Nanobody variants against a PilZ domain-containing protein

The site on this PilZ domain-containing protein from Methylobacteriaceae posed a mixed chemical problem: a binder had to cover aliphatic and aromatic side chains while accommodating the charged groups and backbone beside them. Both the structures and the binding outcomes drawn from them were computed, not measured.

Target sequence: MAGYRDLFLQDAFKVGLISSSGIRNDIGCLIWDETPDGVDVEVGPDVVVPDSVRLFIGCMKIDCRCAVVEREGCRLHLAFVR

Starting nanobody: QVQLVESGGGMVQPGGSLRLSCAASGFTFSSYPMSWVRRAPGKGPEWVSTISADGIYAYYADSVKGRFTISRDNAKNTLYLQMNSLKPEDTALYYCARVDIIFGQNVISFHWGQGTQVTVSS

Modelled complex:
């Protein structure tokens, strides 16, 4: 089965980076929904995300600390920490 | 090995409907977001729609919003695209794509099927 990468689609997606002192590499994520108090995101399978993280979303000018308050499969709800 | 096989394309008059299917195998289907992408004759690829791995969230290109519905059945490893109110400009080769979120980089990549042809003409 043939598959290929097509970079033009990255602009169709809202993406972010998750970081923490407890992880060595930033974790990529898709941003599915946003509210004043947080975001719903999706990470890859088998990725471990700590309970307290820093979230960067360049297109939304978001760079803040978050708590992971809900986990459902690969979807996480990240609450902004005031 | 990842396999994506699209079906359900065909010829239809403007205003008609078609339902596309994509059979997935070789990976844990329920763990990946999925997209539909189309390529019209003589044009580059155009994103159509994406659905979250669990099926809870979906979003659409403006050109198809209100007319197309993406869905998935994770028990059957199948992705769907219901296309209503079809227009001649919807004529394209439609691809199913698995969305990979690449670890350690802010990069999205895709695995594609071979596509199914949709032709809308009067």
């Amino acid at each position: 089965m043939a598959g290929y990468r097509d970079l033009f689609l990255q602009d169709a997606f809202k993406v972010g980076l998750i970081s923490s002192s407890g992880i060595r590499n930033d974790i990529g994520c898709l941003i599915w929904d946003e509210t004043p108090d947080g975001v719903d995101v999706e990470v890859g399978p088998d990725v471990v995300v700590p309970d307290s993280v820093r979230l960067f979303i360049g297109c939304m000018k978001i760079d803040c600390r978050c708590a992971v308050v809900e986990r459902e499969g690969c979807r996480l709800h990240l609450a902004f920490v005031r | 090995q990842v396999q994506l096989v699209e079906s359900g394309g065909g010829m239809v008059q403007p205003g008609g409907s078609l339902r596309l299917s994509c059979a997935a195998s070789g990976f844990t289907f329920s763990s990946y977001p999925m997209s539909w992408v189309r390529r019209a004759p003589g044009k580059g690829p155009e994103w159509v729609s994406t659905i979250s791995a669990d099926g809870i969230y979906a979003y659409y290109a403006d050109s198809v919003k209100g007319r197309f519905t993406i869905s998935r059945d994770n028990a059957k490893n199948t992705l769907y695209l219901q296309m209503n109110s079809l227009k001649p400009e919807d004529t394209a080769l439609y691809y199913c794509a698995r969305v990979d979120i690449i670890f350690g980089q802010n990069v999205i990549s895709f695995h594609w099927g071979q596509g199914t042809q949709v032709t809308v003409s009067s």

Numbering runs sequentially along each chain, not by an antibody scheme. At the start, CDR1 lay against target L30, E42 and P45, CDR2 covered W32 and R75, and CDR3 extended from the G28 to L30 strand to the helix carrying L9.

1. The model suggested that T50V left affinity about where it was. In CDR2, threonine and the similarly shaped valine both rested against target F13 and W32, so the hydroxyl appeared dispensable. Binder P33 picked up a contact with W32, but the working design kept T50.

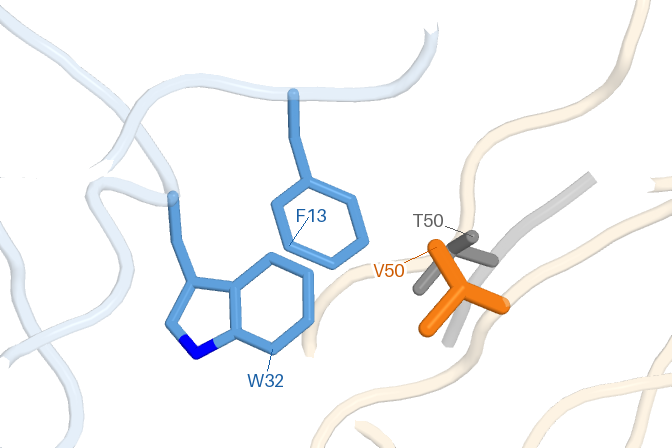
T50V beside target F13 and W32, with the old side chain gray, the new one orange and target residues blue. Throughout, dashed lines are the polar contacts of just the one model drawn; the text follows the consensus of the predictions, so the two can differ.

2. The modeled complex suggested that Y57V loosened binding. This CDR2 tyrosine had lain against target W32, D33, D40 and R75 and hydrogen-bonded to D40. The variant could not be placed reliably, but valine presumably lacked the reach for that patch and had no hydroxyl to offer.

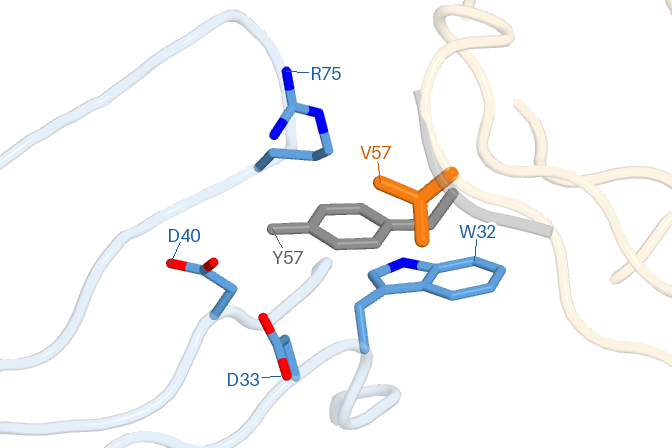
Y57V with target W32, D33, D40 and R75.

3. I101H was classed by the prediction as affinity-reducing. The CDR3 isoleucine had nestled against target G28, C29, L30, E42 and V43. No dependable arrangement emerged with histidine, whose flat, polar ring was probably a poor replacement for a branched hydrocarbon.

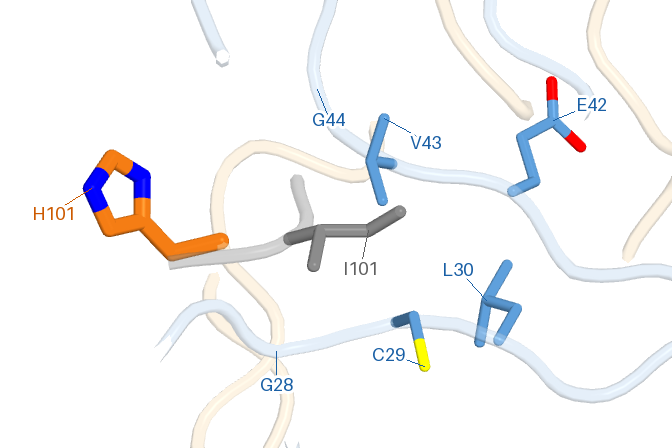
I101H with target G28 to L30 and E42 to G44.

4. V107P was predicted to make binding stronger. Valine had only grazed target L7 and Q10, whereas proline settled onto the strand residues V15 and G28. Its ring may also have restrained CDR3 in a suitable shape. V107P entered the working design.

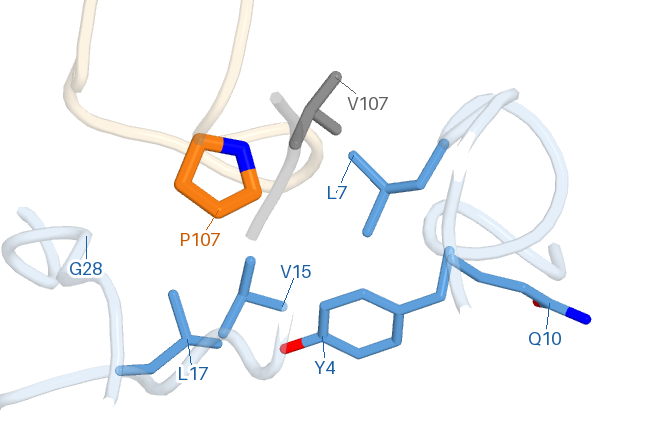
V107P with target L7, Q10, V15 and G28 among the residues shown.

5. The model suggested that N106R left affinity lower than before. In the working design, this CDR3 asparagine just brushed target D6. Arginine formed no lasting contact with that acid or anything else on the target, while binder Y59 gained a hydrogen bond to the backbone of target I31. These small changes did not explain the decline, and N106 stayed.

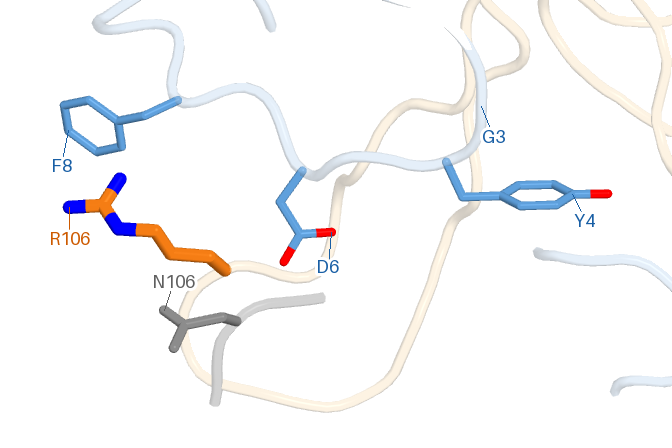
N106R with target G3, Y4, D6 and F8.

6. In the modeled complex, D54Q made no appreciable difference to binding. The CDR2 aspartate had formed a salt bridge with target R75, while glutamine scarcely reached E72. Binder Y57 lost contact with target R75, and P107 with G28, though P33 gained W32. The bridge evidently contributed little on balance, perhaps because pairing charges costs them hydration. D54 was retained.

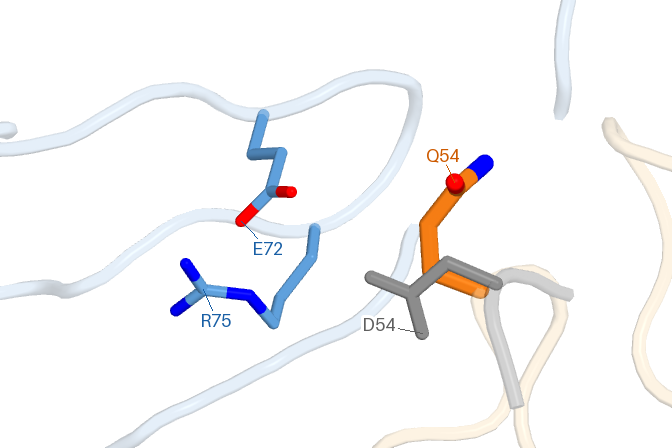
D54Q with target E72 and R75.

7. The prediction classed A53S as affinity-enhancing. Serine preserved this CDR2 position's backbone hydrogen bond to target E42 and added a second through its side chain, while binder P33 gained contact with target W32. A small hydroxyl donor beside a carboxylate was the likely benefit. A53S joined V107P in the working design.

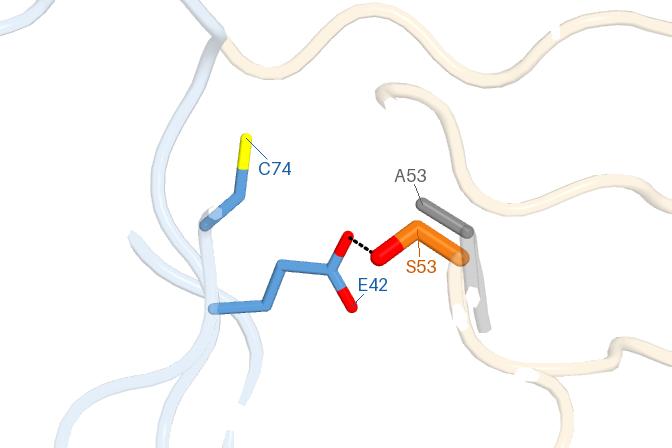
A53S with target E42 and C74.

8. S52R was predicted to make binding much weaker. Like serine, arginine touched target W32, but it also brought a positive charge from CDR2 up against target R75. Binder S53 and Y57 gained hydrogen bonds to R75 and D33, respectively, yet binder S31, P33 and P45 each lost a packing contact. Repulsion and bulk plausibly outweighed the new bonds, and S52 stayed.

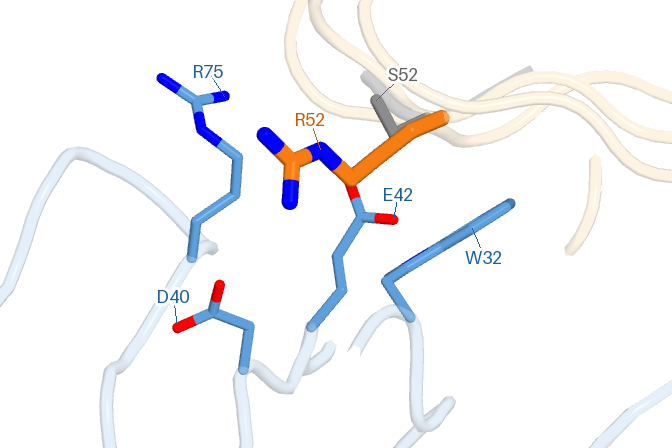
S52R with target W32, D40, E42 and R75.

9. The model suggested that I101N left affinity far lower. Asparagine held none of isoleucine's contacts around target L30 and V43. Binder F103, P107 and F110 also lost target I27, V15 and D6, respectively, although framework W112 reached Y4. A polar residue here seemed to unsettle much of CDR3.

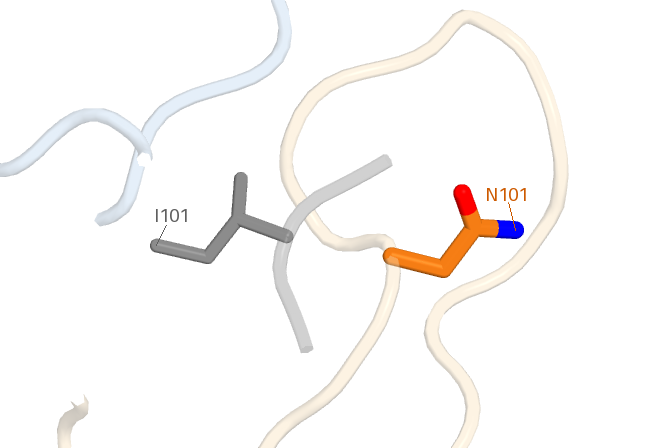
I101N with the old binder overlaid on the new pose and no target residue near enough to draw.

10. The modeled complex suggested that I101M loosened binding relative to the working design. Methionine still reached target L30, E42 and V43 but gave up G28 and C29. Hydrophobicity apparently preserved part of the fit, while covering both sides of the patch seemed to require isoleucine's branched shape.

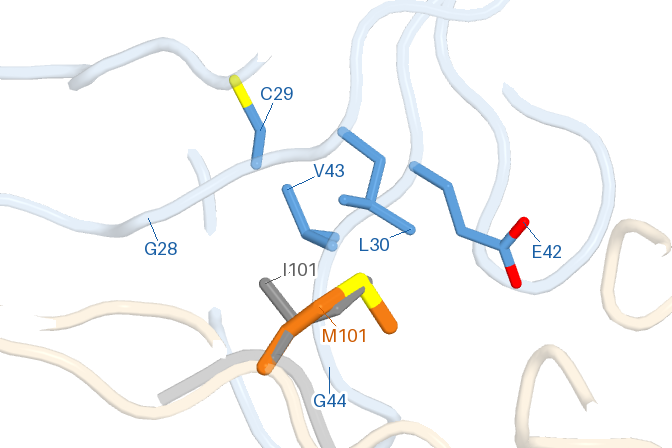
I101M with target G28 to L30 and E42 to G44.

11. P107Y was computed to be affinity-reducing. Tyrosine lay against target R5 instead of V15 and G28. Binder N106 took up contact with V15, but F110 lost target D6. As with valine, the side chain missed the strand surface, which suggested that proline's geometry mattered more than size. P107 remained.

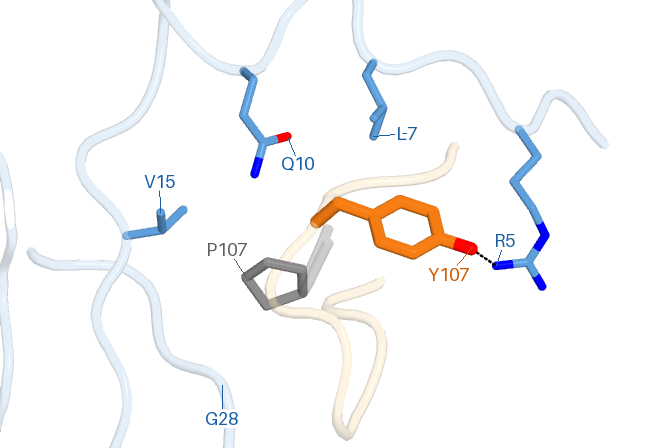
P107Y with target R5, L7, Q10, V15 and G28.

12. On this prediction, P33K would make binding much weaker. The CDR1 proline had fitted against target L30, W32 and E42, and the lysine variant yielded no trustworthy placement. Despite the nearby acid, a long, charged chain probably could not fit beside the two nonpolar residues. P33 was kept.

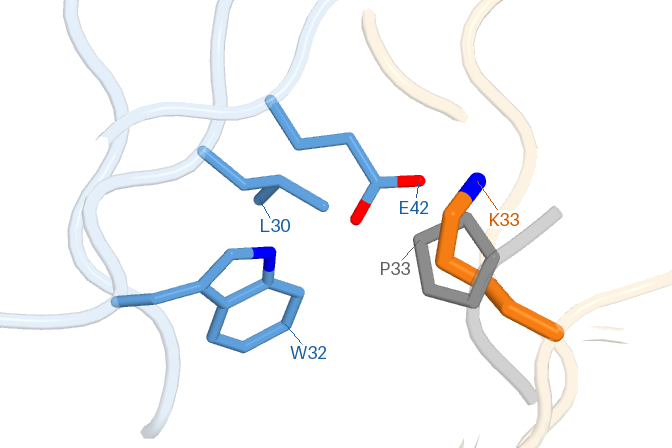
P33K with target L30, W32 and E42.

13. The model suggested that I101S left affinity far below that of the working design. Serine made no persistent target contact, and binder P33 and W112 lost target W32 and M1, respectively. It was presumably too short and polar to cover the surface around target L30 that isoleucine had occupied.

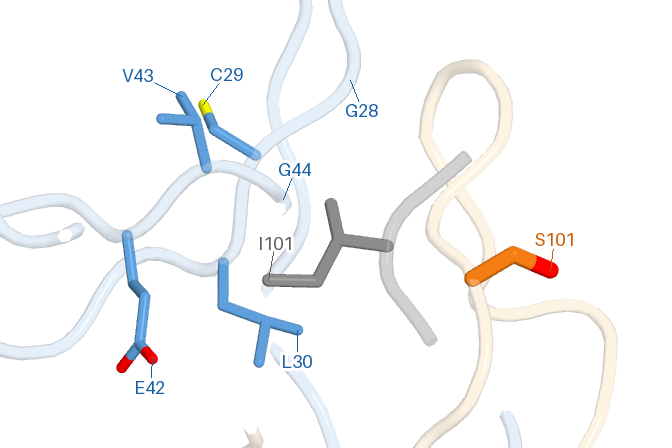
I101S with target G28 to L30 and E42 to G44.

14. In the modeled complex, I101Y loosened binding greatly. Tyrosine kept none of isoleucine's contacts, while binder P107, F110 and W112 came away from target V15, F13 and M1, respectively. Taken with histidine, this implied that the patch accommodated rings poorly, and I101 remained in place.

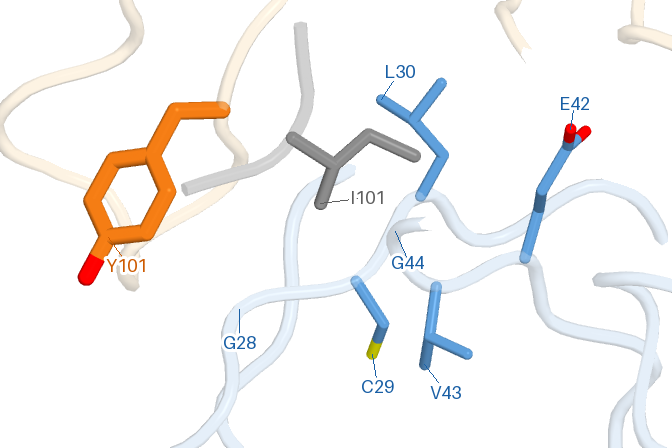
I101Y with target G28 to L30 and E42 to G44.

15. I102N was classed by the prediction as affinity-enhancing. This CDR3 isoleucine had only skimmed target G28, whereas with asparagine the two backbones hydrogen-bonded. Binder G104 likewise paired with the backbone of target D26, and F103 gained contact with target V47. Since both new bonds involved only main-chain atoms, asparagine probably helped by letting the loop align with the target strand. I102N was carried forward.

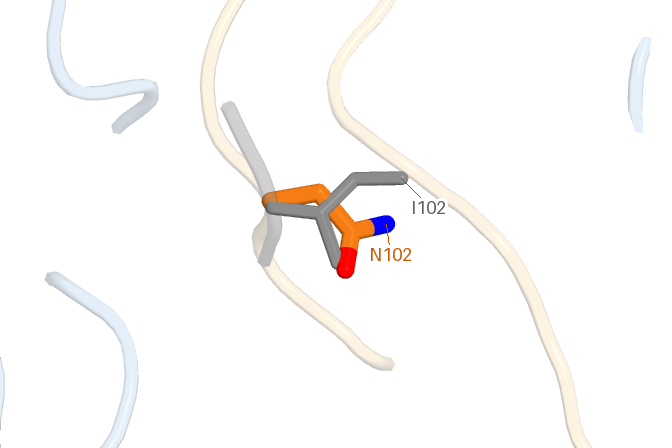
I102N, with no target residue near enough to draw.

16. S109R was predicted to make binding much weaker. The CDR3 serine had lightly touched target D6 and Q10. Arginine found no stable partner, and binder F103 lost target V47. Its bulk may have shifted the loop, though the contacts hardly accounted for so large a drop. S109 stayed.

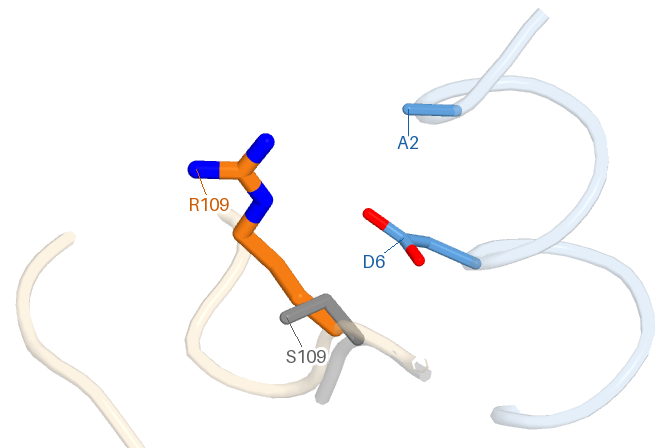
S109R with target A2 and D6.

The best design overall was A53S+I102N+V107P, which had a confidently modeled interface and was predicted to bind far better than the start.

Final sequence: QVQLVESGGGMVQPGGSLRLSCAASGFTFSSYPMSWVRRAPGKGPEWVSTISSDGIYAYYADSVKGRFTISRDNAKNTLYLQMNSLKPEDTALYYCARVDINFGQNPISFHWGQGTQVTVSS

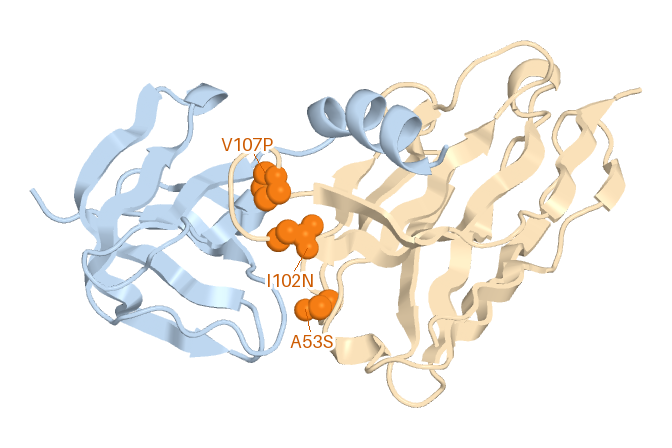
The final complex, with the target pale blue, the binder pale orange and side chains that differ from the start as orange spheres.

For this target, the predictions favored compact nonpolar residues against the strands: isoleucine at binder 101 over target G28 to L30 and V43, proline at 107 on V15 and G28, and proline at 33 beside L30 and W32. In CDR2 they favored tyrosine at 57 reaching target D40, a small residue at 52, and serine at 53 bonding to E42, while the charge at 54 appeared optional. Asparagine at 102 suited backbone pairing along CDR3. Binder I108 and F110 covered target F13 and its neighbors, although neither was varied.

The predictions disfavored polar, aromatic or unbranched replacements at 101, valine at 57, and long cationic side chains at 33, 52, 106 and 109. A nearby target acid was never sufficient reason to add a positive charge, and close fit with well-placed hydrogen bonds appeared to count for more.